# A nanobody against a DUF3067 family protein

The binder covered a patch of helix, strand and loop on a DUF3067 family protein from Trebouxiophyceae, whose sequence here may be a single domain. Nothing was measured: every structure and every effect on binding was a prediction.

Target sequence: MEKARLRLSRTFETPSISGQELRDLIVEKWGRSYDTRLHKRGQRMYLQIMWKFLEQRSFHLNENEYQAQLDAVAEYLTLWRVGPTVRAAIRSAPPRGPGYTGGGGARAVSIPLDVQVDGARSGEWDSF

The starting binder, a 112-residue nanobody: EVQLVESGGGLVQAGGSLRLSCVASGITIRLHFMAWYRQPPGNERDWVATIVNDFIKYADSVKGRFTVSRDNAKNTLYLQMNSLEPEDTATYYCWDYTFDIWGQGTLVTVSS

Folding the sequences together gives this model.
């Protein structure tokens, strides 16, 4: 009983992260409104900061579509209680952001998330 | 297991209509940024339409003829295709942009 009450108390300590805060973190760190996606590889979920960005003339999304994607991603980050993980990871990341590599390739910045997609959390995740 | 499954493709005469479905399983697509793409024979994938929240956008080539909708209760994305033309012949793909997941595609053939 005591451990269960302590765990419930800790879940209320995790602050949410909004799509706007996520955008602000990315822009403060790397200077552009980079695109984001969620990506599952094996049993692990990643937040990927992609190499294309809103300010780029050829970017495929307008401002509203970009913000809607950020908001969707942020909803999952909040549900998974990984807002603090994402803040820390972006702030501590190298100054070299996502970008094109030589030879025509591209590199995202990938942030591993501590999310259990096949357990009880997976069921809660699916209820959205 | 997370997947998107397209259906509703087939052979149709020019001027006809088809409705494509994209059924999601293992994820709930209500909030997701979703798109339709098509790949004509021998060509690259072309963007058709996008939906996120209530915002919907269409390629100029399909505007006025195609309609995207989402049924959250069925966890399904639809593409209603009207006034079909032979150049609409392609394999049509559903894409969940938020999770970067593609379906396997459904073939639409429009004959004269």
């Amino acid at each position: 009983m005591e451990k269960a009450r302590l765990r419930l108390s800790r879940t209320f300590e995790t602050p949410s992260i909004s799509g706007q805060e996520l955008r602000d973190l990315i822009v403060e760190k790397w200077g552009r409104s980079y695109d984001t996606r969620l990506h599952k590889r094996g049993q692990r979920m990643y937040l990927q900061i992609m190499w294309k960005f809103l300010e780029q003339r050829s970017f495929h999304l307008n401002e509203n579509e970009y913000q809607a994607q950020l908001d969707a991603v942020a909803e999952y980050l909040t549900l998974w209680r990984v807002g603090p993980t994402v803040r820390a990871a972006i702030r501590s990341a190298p100054p070299r952001g996502p970008g094109y590599t030589g030879g025509g390739g591209a590199r995202a910045v990938s942030i591993p998330l501590d999310v259990q997609v096949d357990g009880a959390r997976s069921g809660e995740w699916d209820s959205f | 297991e997370v997947q998107l499954v397209e259906s509703g493709g087939g052979l149709v005469q020019a001027g006809g209509s088809l409705r494509l479905s994209c059924v999601a399983s293992g994820i709930t697509i209500r909030l997701h940024f979703m798109a339709w793409y098509r790949q004509p024979p021998g060509n690259e994938r072309d963007w058709v339409a996008t939906i996120v929240n209530d915002f919907i956008k269409y390629a100029d080539s399909v505007k006025g003829r195609f309609t995207v909708s989402r049924d959250n209760a069925k966890n399904t994305l639809y593409l209603q295709m009207n006034s079909l033309e032979p150049e609409d012949t392609a394999t049509y793909y559903c894409w969940d942009y938020t999770f970067d997941i593609w379906g396997q595609g459904t073939l639409v053939t429009v004959s004269s």

Residues are numbered sequentially along each chain, without an antibody numbering scheme. The target's helical surface ran from Glu65 to Trp80, near a strand carrying Arg37 and Leu38 and loops carrying Asp35, His60 and Leu61. Each mutant was made from, and compared with, the best design so far, called the reference.

## CDR3 beside the target's Asp35

With binder Tyr97 to Glu, predicted affinity fell far below that of the reference. The tyrosine, in CDR3, had hydrogen-bonded to the target's Asp35 and packed against Asp35 and Gln69. The mutant had no reliable pose, but a carboxylate beside Asp35 would plausibly be repelled.

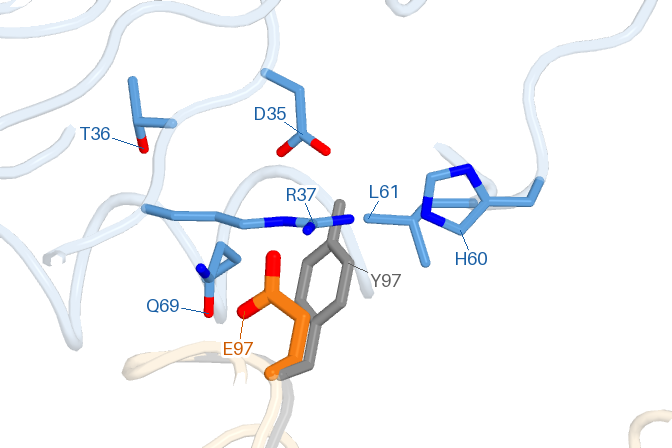
Binder Tyr97 (gray) to Glu (orange), laid onto the earlier design's pose, with target residues including Asp35 and Gln69 in blue. Only one of the repeated predictions is pictured each time, with dashes for its possible hydrogen bonds; the text goes by what most predictions agree on, which may be fewer bonds.

What Tyr97 to Phe produced was much weaker predicted binding. Phenylalanine kept the ring but lacked the hydroxyl, and the complex could not be modelled with confidence. This suggested that a polar partner for the target's Asp35 mattered.

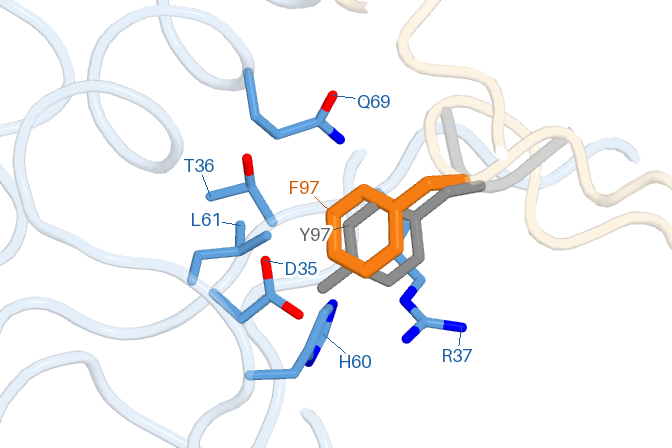
Binder Tyr97 to Phe, near target Asp35, His60 and Gln69.

After Tyr97 to Gly, the binder was expected to bind far more loosely. Again no dependable pose emerged. Glycine offered neither the tyrosine's hydrogen bond nor its packing, and may also have made the loop floppier.

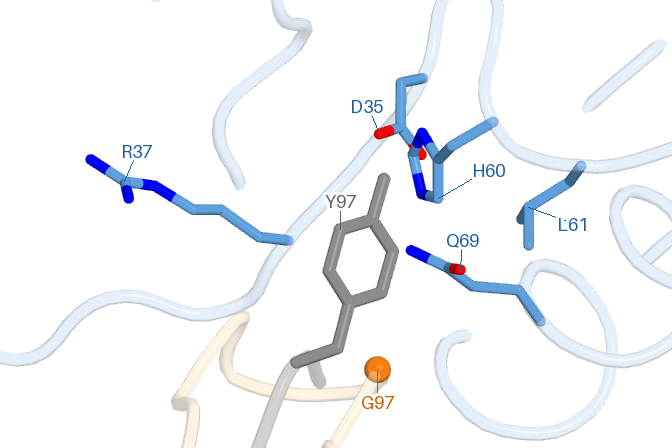
Binder Tyr97 to Gly, near target Asp35, Leu61 and Gln69.

Tyr97 to Asp made predicted binding much weaker, with the binder's placement uncertain. Like glutamate, aspartate presumably brought like charges together at the target's Asp35. The starting design remained the reference.

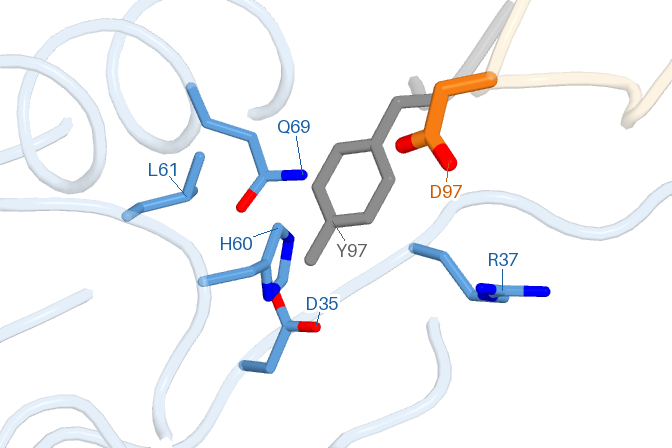
Binder Tyr97 to Asp, near target Asp35, Arg37 and Gln69.

## CDR1 and CDR2 along the helix and tail

Were the binder to take on Leu31 to Tyr, the predicted result would be little change in binding. This CDR1 leucine had packed against the target's Glu75, whereas tyrosine only grazed Ala72 and Glu75. Binder Phe99 also lost contact with target Trp125. The larger ring apparently added nothing useful and was not kept.

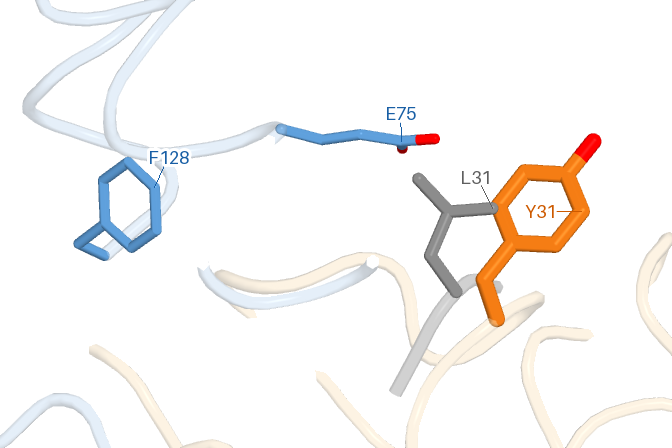
Binder Leu31 to Tyr, with target Glu75 and Phe128.

Our calculations indicated that Thr28 to Val disfavored complex formation. In CDR1, valine retained threonine's packing on the target's terminal Phe128 and added a backbone hydrogen bond to Tyr76. Elsewhere, binder Phe55 left target Glu65 and binder Phe99 left target Trp125, though neither loss was clearly the cause.

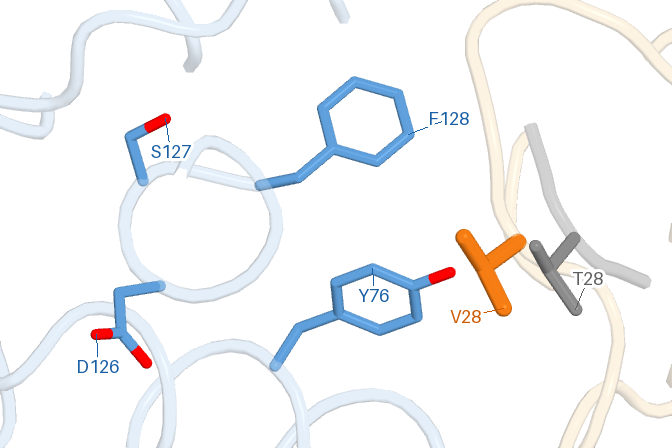
Binder Thr28 to Val, with target Tyr76 and Phe128.

With Val52 to His, in CDR2, computed affinity diminished against the reference. Valine had rested on the target's Glu65 and Ala68, but histidine reached only Ala68. Binder Phe55 and Phe99 lost their contacts with target Glu65 and Trp80, respectively. The bulkier, polar ring probably sat less well against the helix.

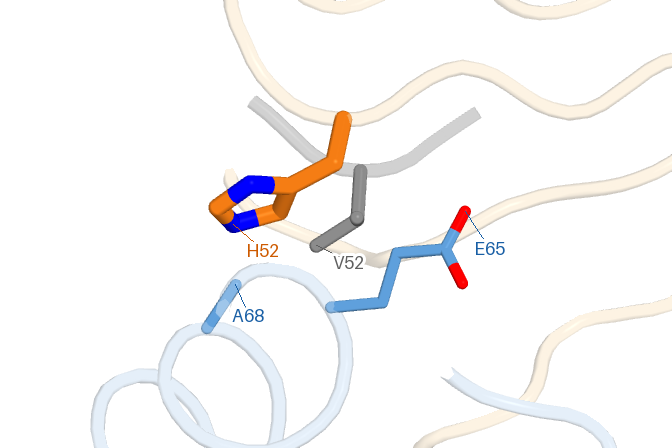
Binder Val52 to His, with target Glu65 and Ala68.

What Thr28 to Ile produced was weaker modelled binding. Isoleucine exchanged the target's Phe128 for Trp125 and Asp126 and made a backbone hydrogen bond to Tyr76, while binder Phe55 again left target Glu65. Both nonpolar replacements had fared worse, hinting that threonine's hydroxyl was useful, although the contacts did not show how. None of these mutations was carried forward.

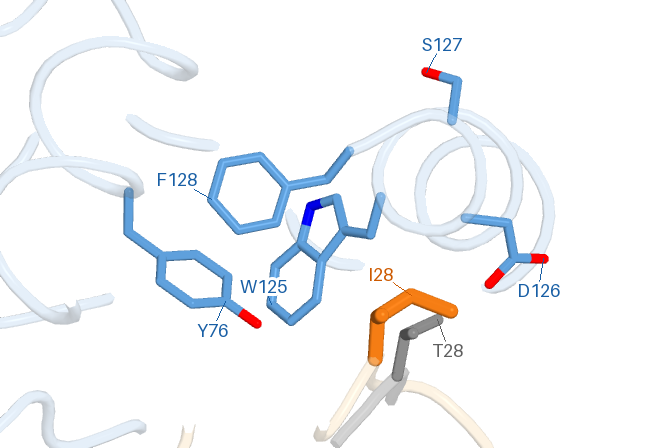
Binder Thr28 to Ile, with target Tyr76, Trp125, Asp126 and Phe128.

## CDR3 between strand and helix

After Thr98 to Ile, the binder was predicted to bind more tightly, and this mutant became the reference. The backbone at position 98 still hydrogen-bonded to that of the target's Leu38. The side chain gave up a hydrogen bond to Gln69 and packed against Leu38, Ala72 and Val73, a nonpolar setting that probably suited isoleucine better.

Binder Arg30 also gained a salt bridge to target Glu75. Binder Leu31, Phe55 and Asp100 lost packing on target Glu75, Glu65 and Arg37, respectively, evidently an affordable price.

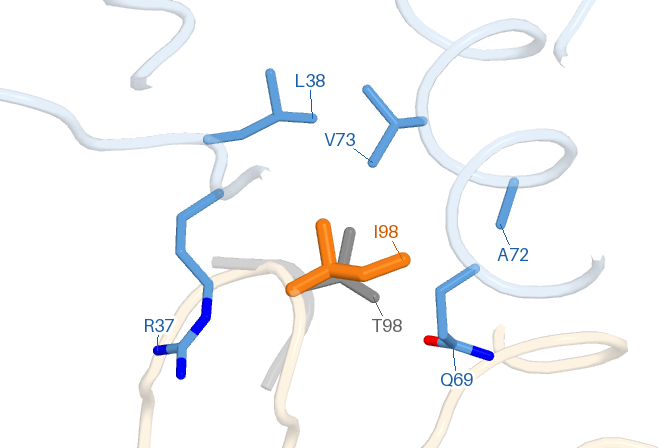
Binder Thr98 to Ile, with target Leu38, Gln69, Ala72 and Val73.

Tyr97 to Arg made predicted binding stronger and was carried forward alongside Ile98. In the reference, tyrosine had hydrogen-bonded to the target's Asp35 and His60. Arginine formed a salt bridge with Asp35, hydrogen-bonded to His60 and Gln69, and packed against Leu61 and Gln69. A long, positive side chain seemed to suit this acidic, polar site.

Binder Asp100 regained its packing on target Arg37. The gain came despite the loss of binder Arg30's salt bridge and some packing by binder Phe33 and Ile98.

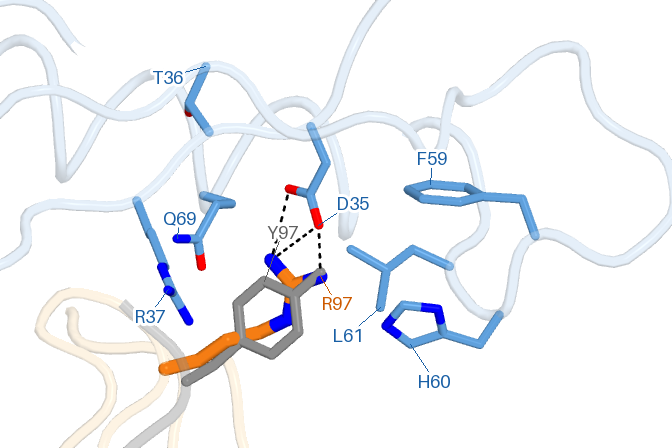
Binder Tyr97 to Arg, with target Asp35, His60, Leu61 and Gln69.

## CDR2 at the rim

Were the binder to take on Phe55 to Thr, the modelled result would be an improvement in binding, so this mutant became the reference. Neither residue touched the target consistently, making the effect apparently indirect. In CDR1, Arg30 recovered its salt bridge to target Glu75 and gained a backbone hydrogen bond to Tyr76, while binder His32 moved from Tyr76 to Ala72.

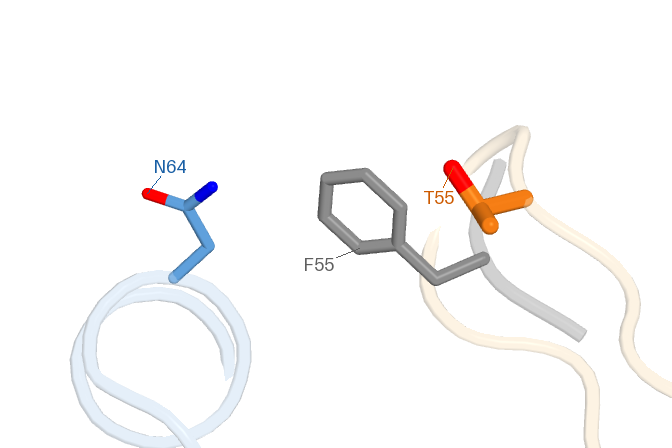
Binder Phe55 to Thr, with target Asn64.

Our calculations indicated that Ile56 to Thr disfavored complex formation, and isoleucine stayed. This position also made no lasting contact before or after mutation. However, the CDR1 rearrangement was reversed: binder Arg30 let go of target Glu75 and Tyr76, and binder His32 returned from Ala72 to Tyr76. Ile56 may have helped support the loops from within the nanobody.

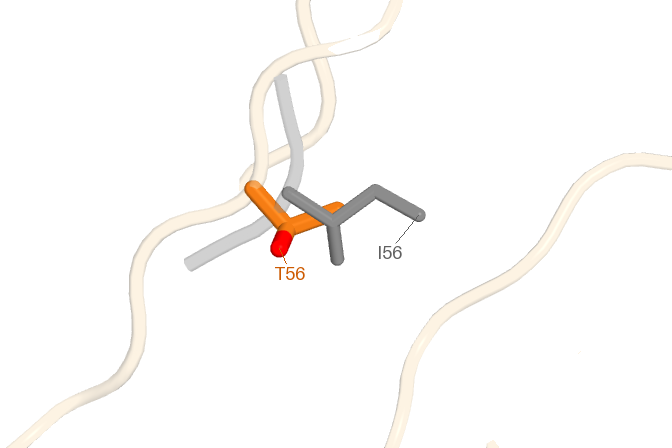
Binder Ile56 to Thr, with no target residue close enough to be drawn.

## CDR3 against Leu38 and Asp35

With Ile98 to Ala, predicted affinity dropped steeply. In the reference, isoleucine had packed against the target's Leu38, Gln69, Ala72 and Tyr76. Alanine kept only the backbone bond to Leu38, the binder shifted, and its Phe99 lost target Met45. New contacts elsewhere did not compensate, suggesting that a methyl group left this pocket underfilled.

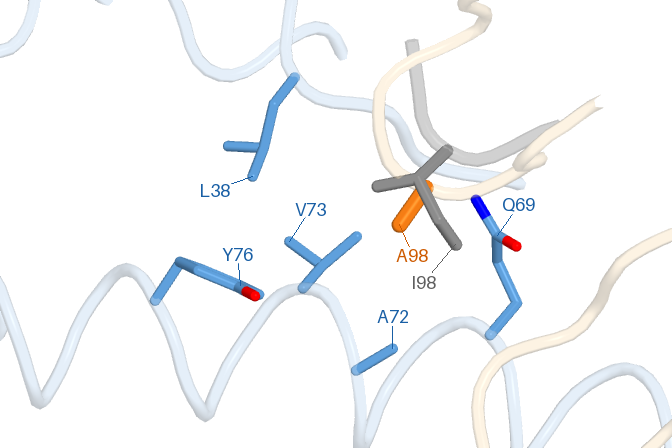
Binder Ile98 to Ala, with target Leu38, Gln69, Ala72 and Tyr76.

What Arg97 to Phe produced was far weaker computed binding. The salt bridge to the target's Asp35 and the hydrogen bonds to His60 and Gln69 disappeared, and the ring merely brushed Thr36, Arg37, Leu61 and Gln69. Binder Phe33 also left target Leu61 for Ala68 and Ala72. A nonpolar ring apparently could not satisfy this site's polar groups.

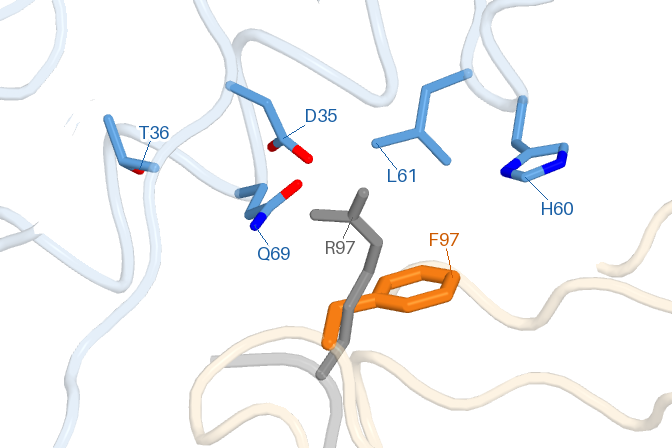
Binder Arg97 to Phe, with target Asp35, His60, Leu61 and Gln69.

After Ile98 to Thr, the binder was expected to bind much more loosely. The restored threonine kept the backbone bond, hydrogen-bonded to the target's Gln69 and touched Ala72 and Val73, but lacked isoleucine's packing on Leu38 and Tyr76. The pose moved, and binder His32 lost target Ala72 and Glu75. A polar bond seemed a poor substitute for filling the pocket.

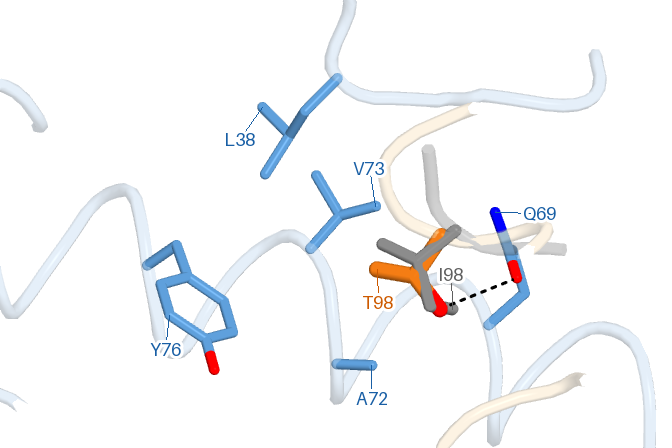
Binder Ile98 to Thr, with target Leu38, Gln69, Ala72, Val73 and Tyr76.

Arg97 to Tyr made predicted binding much weaker. The original residue still hydrogen-bonded to the target's Asp35 and His60 and packed extensively, but it could not form the salt bridge and made no hydrogen bond to Gln69. Binder Phe33 also lost target Glu65. Plentiful contacts apparently could not replace complementary charge.

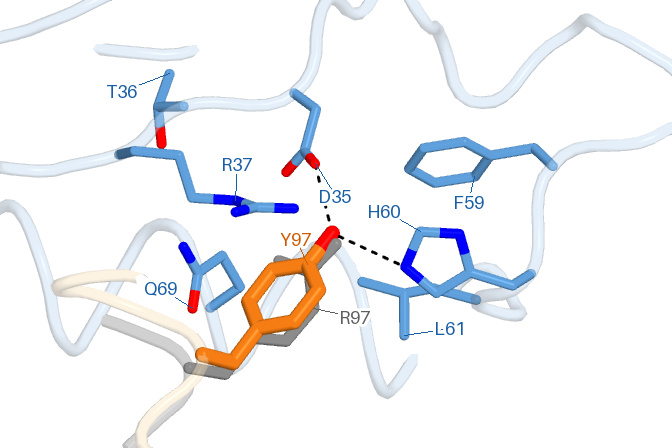
Binder Arg97 to Tyr, with target Asp35, Arg37, His60, Leu61 and Gln69.

Were the binder to take on Arg97 to His, the predicted result would be a large loss of binding. Histidine held only a hydrogen bond to the target's Asp35, and the binder settled differently, with its CDR1 contacts rearranged. Shorter and mostly uncharged at neutral pH, histidine probably lacked both the reach and the charge of arginine.

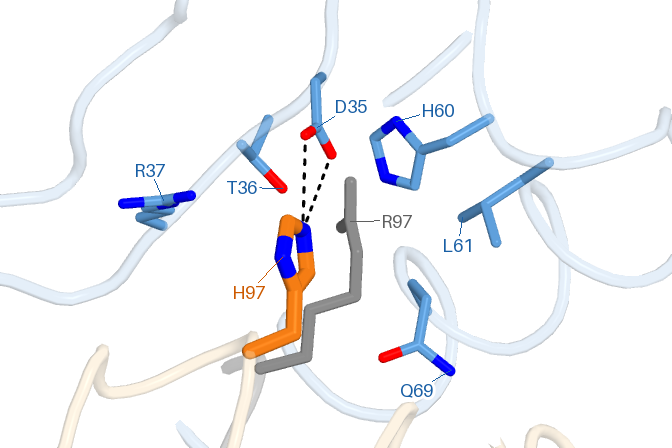
Binder Arg97 to His, with target Asp35, His60 and Gln69.

Our calculations indicated that Ile98 to Gly strongly disfavored complex formation. No trustworthy pose was obtained. Removing the side chain presumably emptied the pocket beside the target's Leu38 and loosened the backbone that had paired with it, so the reference stood.

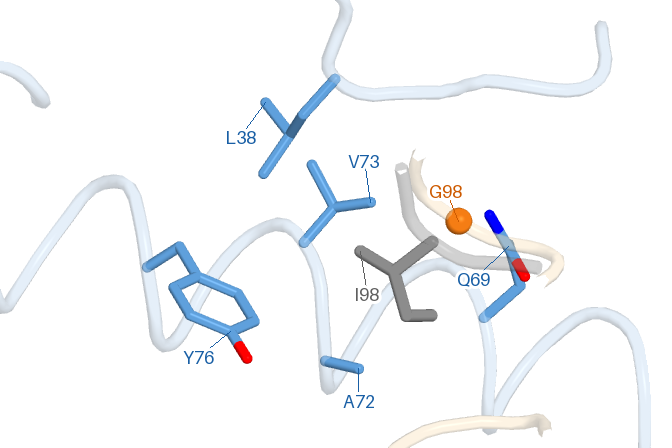
Binder Ile98 to Gly, laid onto the earlier design's pose, with target Leu38, Ala72 and Tyr76.

## The whole interface

The best design carried Thr98 to Ile, Tyr97 to Arg and Phe55 to Thr. It was predicted to bind far better than the starting nanobody, with a confidently modelled interface.

Final sequence: EVQLVESGGGLVQAGGSLRLSCVASGITIRLHFMAWYRQPPGNERDWVATIVNDTIKYADSVKGRFTVSRDNAKNTLYLQMNSLEPEDTATYYCWDRIFDIWGQGTLVTVSS

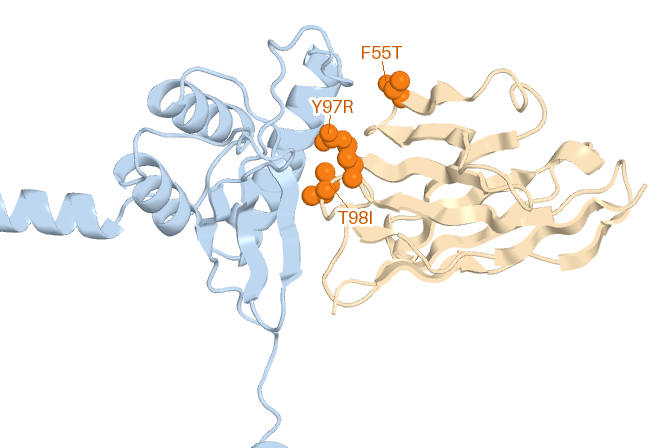
The final complex, with the target pale blue, the binder pale orange and the side chains that differ from the start as orange spheres.

Above all, the predictions favored two neighboring CDR3 residues. Position 97 called for a long, positive hydrogen-bond donor, arginine, to pair with the target's Asp35 and reach His60 and Gln69. Position 98 called for a branched, nonpolar side chain, isoleucine, to fill the space among target Leu38, Gln69, Ala72 and Tyr76 while its backbone bonded to Leu38.

Other contacts were present but never tested by mutation. Binder Phe99 packed against target Leu38, Met45, Tyr76 and Trp80, binder Phe33 against Leu61, Glu65 and Gln69, and binder Ile27 against Trp80. Binder His32 met target Ala72 and Glu75, and binder Arg30, Lys57 and Asp100 formed salt bridges with target Glu75, Glu65 and Arg37, respectively.

Around this core, the predictions favored threonine at binder positions 28 and 55, valine at 52 and isoleucine at 56. They disfavored acids, glycine or aromatic rings in place of Arg97, and smaller or polar residues in place of Ile98.